# Fitting a minibinder to a polar face of chorismate mutase

A surface covered in carboxylates, amides and lysines is an awkward place to bind. Water already satisfies these groups, and there is little exposed hydrocarbon to bury, so a binder must repay the cost of displacing that water with well-placed hydrogen bonds, complementary charges and a close fit. This site on a bacterial chorismate mutase, made largely of a helix and nearby loops, poses just that problem.

The target sequence is: MNIRAIRGATTCLSNTSDAIESAVQELVSELVNQNKLKAKQIISVTFSVTNDLNACFPAAMARKQHGWEEVALLDCQQMYVKGDLANCIRILAIVNLPEDQMPRHTYLGEASMLRPDRSV

The starting minibinder, 70 residues long, is: GIIMTKAELRAFIKEYSSANTLAYLEDMKEDEDFINSFYYRKDGQRYLAYAEYDKNTGILQVTITNLDKR

In silico complex, binder last:
Amino acid sequence: MNIRAIRGATTCLSNTSDAIESAVQELVSELVNQNKLKAKQIISVTFSVTNDLNACFPAAMARKQHGWEEVALLDCQQMYVKGDLANCIRILAIVNLPEDQMPRHTYLGEASMLRPDRSV
Amino acid sequence: GIIMTKAELRAFIKEYSSANTLAYLEDMKEDEDFINSFYYRKDGQRYLAYAEYDKNTGILQVTITNLDKR
């Protein structure tokens, strides 16, 4: 097992608790699926949200995932940058992965344009 | 959790979830551990499904959490 970082992002259709929860559950579930993560492999998860999303806490939604009751979770305000993607939820997960497993970064919705692996 | 076959989980995903979730299930291999998590709605309530296949036992088990009753 090696410590690895997994990045990801998604977009949310509206600033409502229901829409933010749906986006968070889909983002986290996809990250779990892509990396075959059991909750015990997760060291910490940090979310950031753009300032147009404030209806609920992404970390509180993510804690509802199977076995995530004790996962260290943090919500952050995304730094404003002119021209950045709106309605965006970003995730950084610090995890243990098997030595032969490469991290799979998870980009959904309009945030798929942020995926970094295309140039390598 | 509920023990299911791959075919039973396939039917469940087709009814309540996405083609992307289904694609993960179709990639499931009997000699590898497998995890498939998805969010769905049923009868006005919200659920998380967590499917885990243990290659050592050959058991596919699904845990369903009702998010509106937690």

The binder meets the target with three strands, its second helix and a few loop residues. All structures and binding outcomes here are computed predictions, with no experiments behind them. Each candidate is made from, and compared with, the working design, meaning the best one so far. Mutations always refer to the binder.

## Tyr39Ala/Glu52Asn

Tyr39, on the first strand, lies against the target's Ser22 and Gln25, while Glu52, on the second, forms a salt bridge with target Lys38. When you put Tyr39Ala/Glu52Asn into the binder, predicted affinity falls sharply.

No reliable bound arrangement emerges. Losing the ring, the charge or both could be responsible, and the starting design stays.

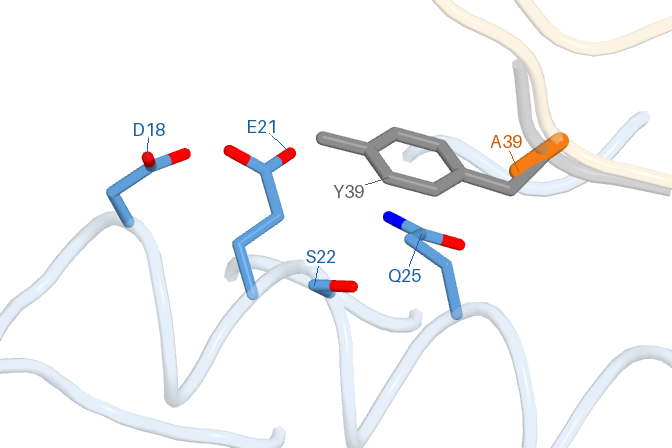
Tyr39Ala, overlaid on the earlier design's pose, with the old side chain gray, the new one orange, and target Asp18, Glu21, Ser22 and Gln25 blue. Throughout, dashed lines are the polar contacts of just the one model drawn; the description keeps to bonds found in a majority of the models.

## Thr63Tyr

Thr63, on the third strand, rests against the target's His66. It seems from the prediction that the Thr63Tyr variant binds far more strongly than the working design, which it replaces.

Tyr63 meets the same histidine. An aromatic ring probably offers the flat imidazole a broader surface than threonine can.

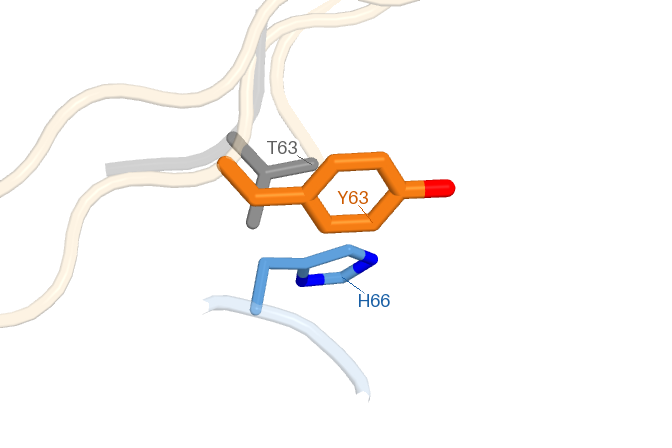
Thr63Tyr beside target His66.

## Asn36Thr

Asn36, on the first strand, hydrogen-bonds to the target's Asn33. The Asn36Thr variant is compared with the working design, and its predicted binding is judged worse.

Threonine still makes that hydrogen bond, so the contacts do not explain the decline.

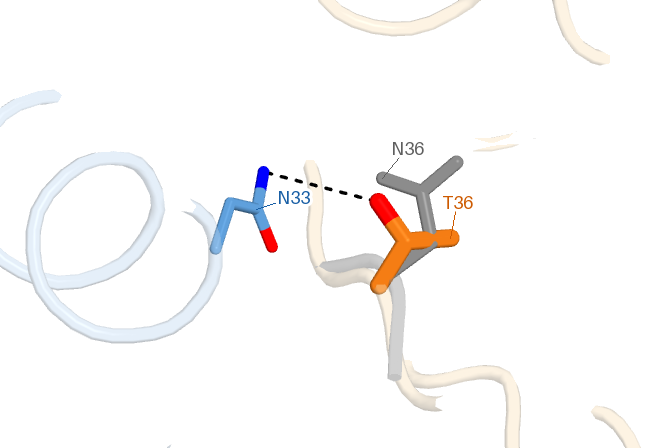
Asn36Thr beside target Asn33.

## Tyr24Ser/Ser37Gln

Tyr24, on the second helix, hydrogen-bonds to target Glu30 and lies across Glu30, Asn33 and Gln34. Ser37, on the first strand, hydrogen-bonds to target Ser29 and Gln65 and, through its backbone, to Asn33. The Tyr24Ser/Ser37Gln variant looks, as modelled, like a much worse binder than the working design.

Gln37 preserves the serine's contacts, but Ser24 has no lasting partner, and binder Asn20 loses its bond to target Glu30. That suggests the missing tyrosine matters, though the bulkier glutamine may contribute.

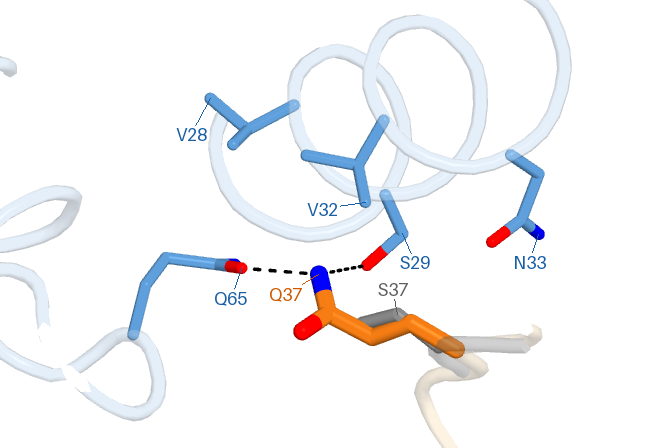
Ser37Gln among target Val28, Ser29, Val32, Asn33 and Gln65.

## Tyr39Thr/Tyr50Gln

In the working design, Tyr39 hydrogen-bonds to target Ser22 and also covers Gln25 and Glu26. Tyr50, on the second strand, leans on target His66. The Tyr39Thr/Tyr50Gln variant, set against that design, is a weaker predicted binder.

Thr39 reaches only target Gln25, while Gln50 adds hydrogen bonds to target Gln65 and the His66 backbone. Such bonds compete with water and may not repay the lost aromatic surface.

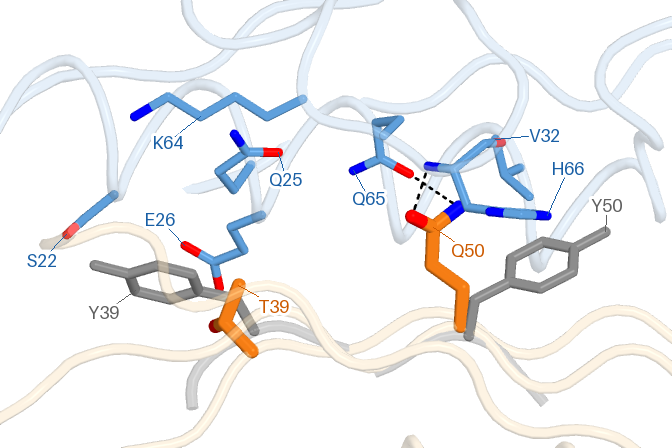
Tyr39Thr/Tyr50Gln with target residues including Ser22, Gln25, Gln65 and His66.

## Asp33Leu/Asn36Glu

The binder's loop residue Asp33 pairs with target Lys38, and Asn36 hydrogen-bonds to target Asn33. When you introduce Asp33Leu/Asn36Glu, computed affinity drops steeply.

Leu33 makes no sustained contact, and Glu36 only grazes target Asn33. Binder Glu52 picks up the lysine, but Asn20 and Tyr24 lose their hydrogen bonds to target Glu30, so the cost may extend beyond the mutated positions.

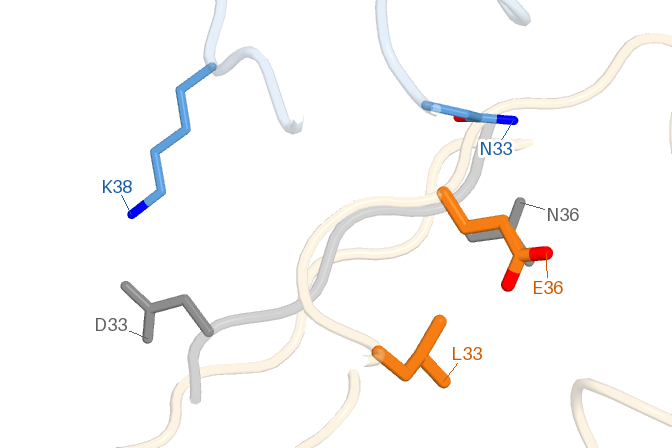
Asp33Leu/Asn36Glu with target Asn33 and Lys38.

## Tyr24Phe/Arg41Lys

Tyr24 hydrogen-bonds to target Glu30, and Arg41, on the first strand, to target Ser22. It seems that the Tyr24Phe/Arg41Lys variant, as modelled, binds far less strongly than the working design.

The binder cannot be placed with confidence. Phenylalanine lacks the hydroxyl that serves the glutamate, a plausible cause, but its effect is not separated from the lysine's.

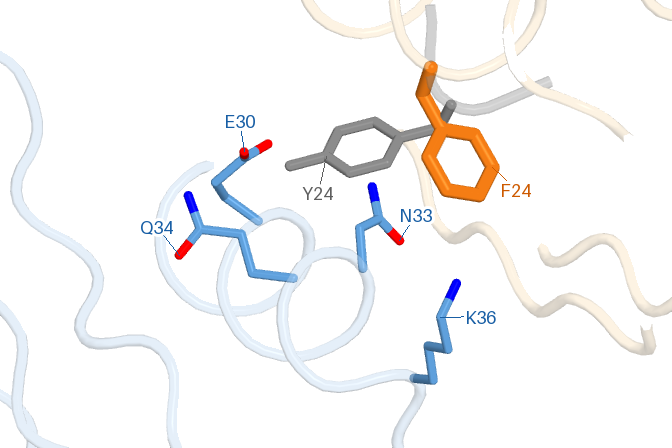
Tyr24Phe with target Glu30, Asn33, Gln34 and Lys36.

## Asn20Arg/Ile35Val

Asn20, on the second helix, hydrogen-bonds to target Glu30, and Ile35, on the first strand, touches target Leu37 and Lys38. The Asn20Arg/Ile35Val variant is weighed against the working design. Its predicted binding is judged better, and both mutations carry forward.

Arg20 lies against target Glu30 and forms a salt bridge with it, while Val35 contacts target Lys36. Giving the carboxylate a charged partner is a likely benefit, although valine may share the credit.

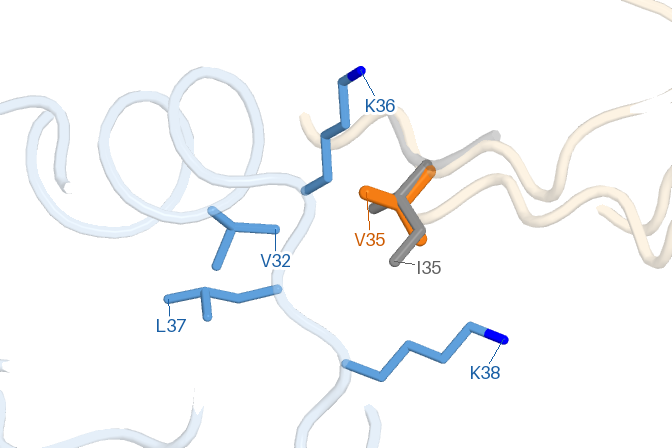
Ile35Val with target Val32, Lys36, Leu37 and Lys38.

## Arg46Pro/Leu67Lys

Arg46, on the second strand, forms salt bridges with target Asp18 and Glu21. Leu67, in a loop, rests on target Lys64. The Arg46Pro/Leu67Lys variant looks like a worse binder in the prediction.

Pro46 leaves the acids unattended, and Lys67 brings a positive charge near the target lysine. Both changes appear electrostatically unfavorable, and proline may also strain the strand.

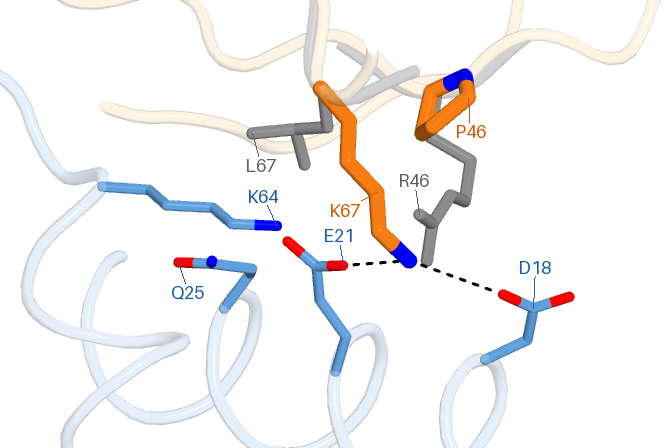
Arg46Pro/Leu67Lys with target Asp18, Glu21, Gln25 and Lys64.

## Arg46Asn/Tyr63Thr

This candidate changes Arg46, the partner of target Asp18 and Glu21, along with Tyr63, which lies on target His66. The Arg46Asn/Tyr63Thr variant, set against the working design, is predicted to be a weaker binder.

Asn46 has no stable contact, while Thr63 still touches the histidine. Undoing the earlier tyrosine gain probably hurts, so the separate cost of the lost salt bridges is unclear.

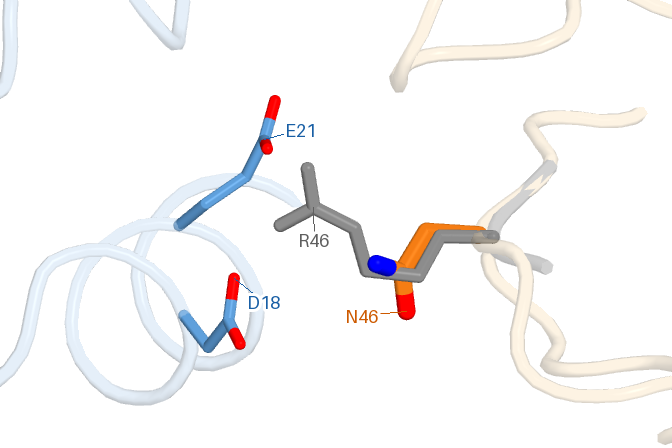
Arg46Asn with target Asp18 and Glu21.

## Val35Tyr/Arg46Tyr

Val35 sits against target Lys36, and Arg46 pairs with target Asp18 and Glu21. When you put Val35Tyr/Arg46Tyr into the binder, expected affinity falls a long way.

There is no trustworthy complex to inspect. Tyrosine cannot replace arginine's charge and might crowd position 35, but both explanations are conjecture.

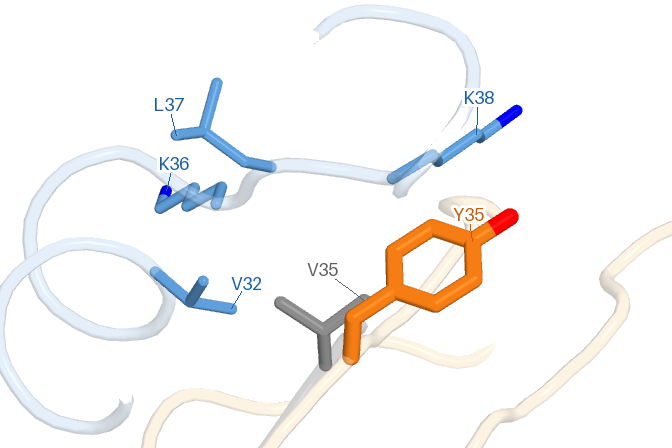
Val35Tyr with target Val32, Lys36, Leu37 and Lys38.

## Tyr39Gly

Tyr39Gly removes the side chain that spans target Ser22, Gln25 and Glu26. It seems from the calculation that this variant binds about as strongly as the working design, which is retained.

Gly39 merely brushes target Gln25. The ring may contribute less than its footprint suggests, or new contacts may compensate, including those of binder Leu67 with target Met61 and Lys64.

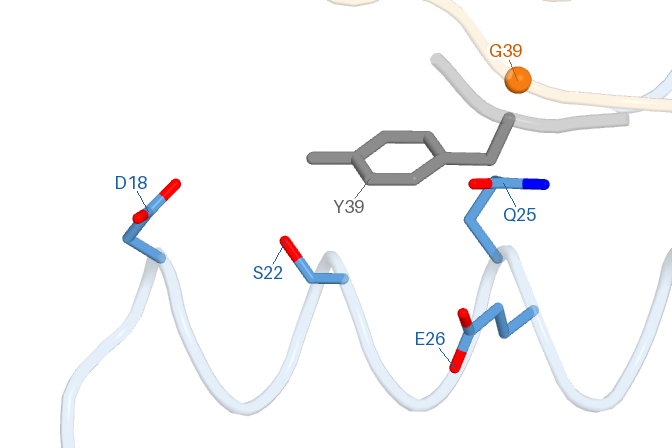
Tyr39Gly with target Asp18, Ser22, Gln25 and Glu26.

## Leu48Asn/Tyr63Asn

Leu48, on the second strand, nestles among target Gln25, Lys64 and Gln65, and Tyr63 meets target His66. The Leu48Asn/Tyr63Asn variant is assessed against the working design, and its modelled binding is judged worse.

Asn48 hydrogen-bonds to target Ser29 and Gln65, and Asn63 to target His66, while binder Ser37 loses its bond to that glutamine. Small amides seem a poor exchange for larger, less polar side chains here, even when they find partners.

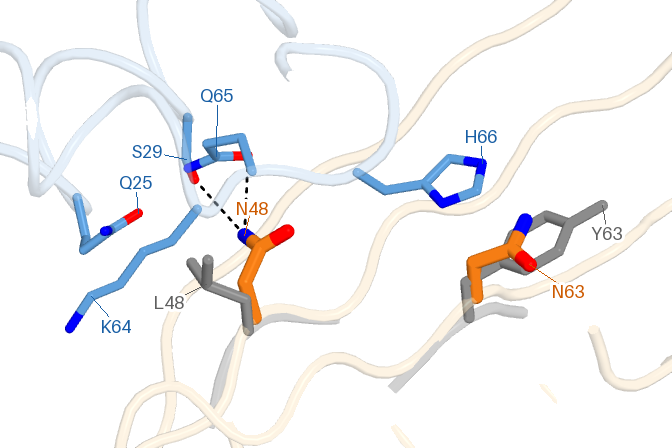
Leu48Asn/Tyr63Asn with target Gln25, Ser29, Lys64, Gln65 and His66.

## Leu48Phe/Tyr63Thr

The same positions change again: Leu48 beside target Gln25, Lys64 and Gln65, and Tyr63 beside target His66. The Leu48Phe/Tyr63Thr variant looks like a far worse binder in the calculation.

Its placement is too uncertain to read contacts from. Threonine presumably gives up the tyrosine's advantage, and a rigid phenyl ring may fit poorly in leucine's space.

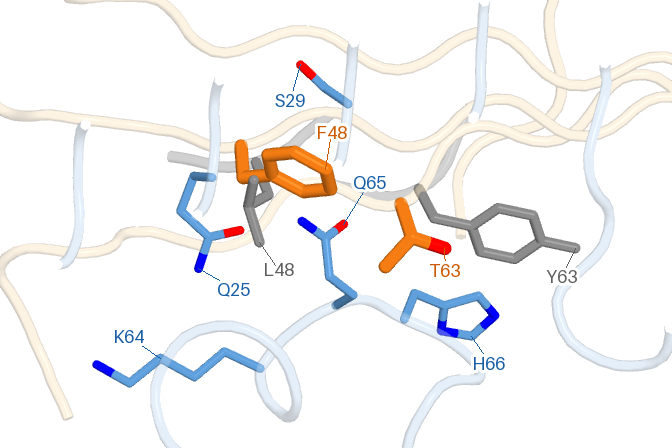
Leu48Phe/Tyr63Thr with target Gln25, Ser29, Lys64, Gln65 and His66.

## Arg20Tyr/Tyr24Phe

Arg20 and Tyr24 converge on target Glu30, with a salt bridge and a hydrogen bond respectively. The Arg20Tyr/Tyr24Phe variant, set against the working design, is a much weaker predicted binder.

Tyr20 hydrogen-bonds to target Glu30 and Gln34, but Phe24 touches only target Asn33. The new neutral donor apparently cannot stand in for the charge and the original hydroxyl together.

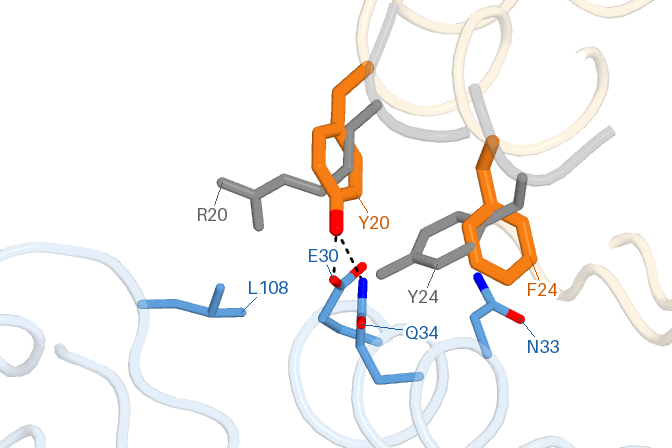
Arg20Tyr/Tyr24Phe with target Glu30, Asn33, Gln34 and Leu108.

## Asn36Leu/Tyr39Pro

Asn36 now only skims target Asn33, while Tyr39 contacts target Ser22, Gln25 and Glu26. When you put Asn36Leu/Tyr39Pro into the binder, predicted affinity rises, making this the working design.

Leu36 remains marginal, and Pro39 lies against target Gln25 and Glu26. Binder Arg41 lets go of target Asp18 and Ser22, while binder Arg46 settles against that aspartate and bonds to its backbone. A subtle reseating may explain the gain, which cannot be assigned to either mutation alone.

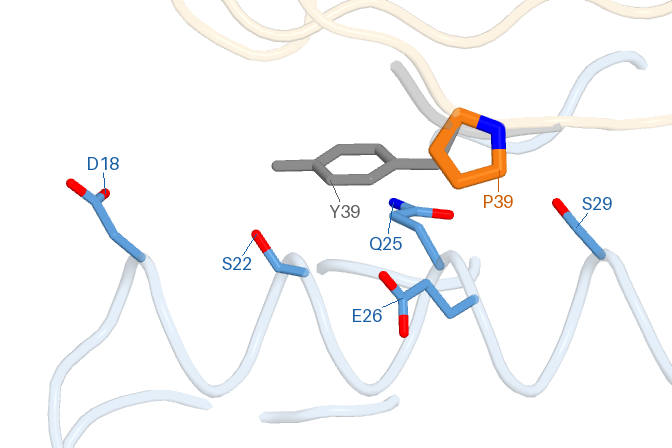
Tyr39Pro with target Asp18, Ser22, Gln25, Glu26 and Ser29.

## Phe38Val

Phe38, on the first strand, makes only glancing contact with target Ser29. It seems that the Phe38Val variant, as computed, binds about as strongly as the working design, so phenylalanine stays.

Val38 has no persistent target contact, though its neighbors gain some. This side chain probably contributes little to the interface.

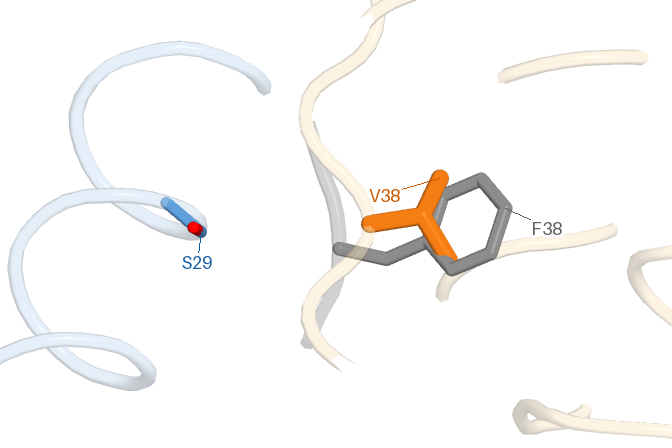
Phe38Val beside target Ser29.

## Glu26Phe/Val35Pro

The binder's Glu26, on the second helix, has no regular target partner, while Val35 now touches target Lys36 and Lys38. The Glu26Phe/Val35Pro variant is compared with the working design. Its predicted binding is judged far worse.

Phe26 stays out of contact and Pro35 keeps both lysines, but binder Asp33 loses its salt bridge to target Lys38. Proline may distort the adjoining loop, although an effect of Phe26 on the fold cannot be excluded.

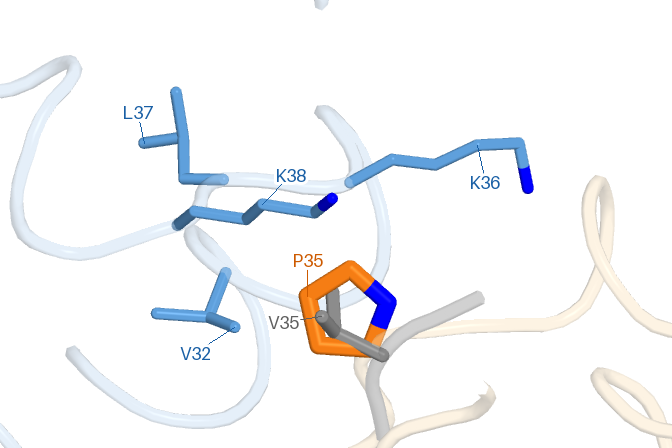
Val35Pro with target Val32, Lys36, Leu37 and Lys38.

## What this target wants

The best design overall carries Asn20Arg/Ile35Val/Asn36Leu/Tyr39Pro/Thr63Tyr. It has a confidently modelled interface and is predicted to bind far better than the start.

Its sequence is: GIIMTKAELRAFIKEYSSARTLAYLEDMKEDEDFVLSFPYRKDGQRYLAYAEYDKNTGILQVYITNLDKR

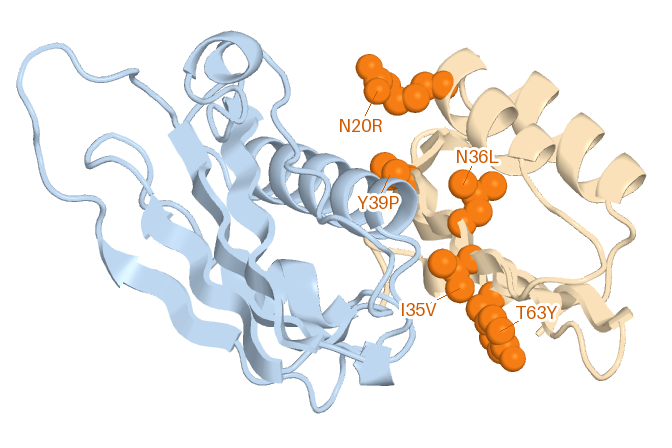
The whole final complex, with the target pale blue, the binder pale orange and side chains that differ from the start as orange spheres.

The predictions favor aromatic and aliphatic surface around the target's Lys64, Gln65 and His66. Binder Tyr63 has the clearest support, since it gives a large gain on its own. Tyr50, Leu48 and Leu67 complete this patch, although they are changed only in paired mutations.

Along the target helix, the predictions favor positive charges and hydrogen-bond donors. Binder Arg20 and Tyr24 share target Glu30, binder Arg46 serves target Asp18 and Glu21, and the binder's small Ser37 links target Ser29 and Gln65. Opposite target Lys36 and Lys38, the preferred arrangement is a compact Val35 with an acidic Asp33. These preferences also rest on paired changes.

Binder positions 38 and 39 can tolerate smaller side chains, while position 36 follows no simple contact rule. The predictions argue against removing the Tyr24 hydroxyl, neutralizing Arg20 or Arg46, placing lysine opposite target Lys64, or putting large rings at binder positions 35 and 48. Even on this polar surface, they disfavor trading well-fitted nonpolar contacts near target His66 for extra hydrogen bonds.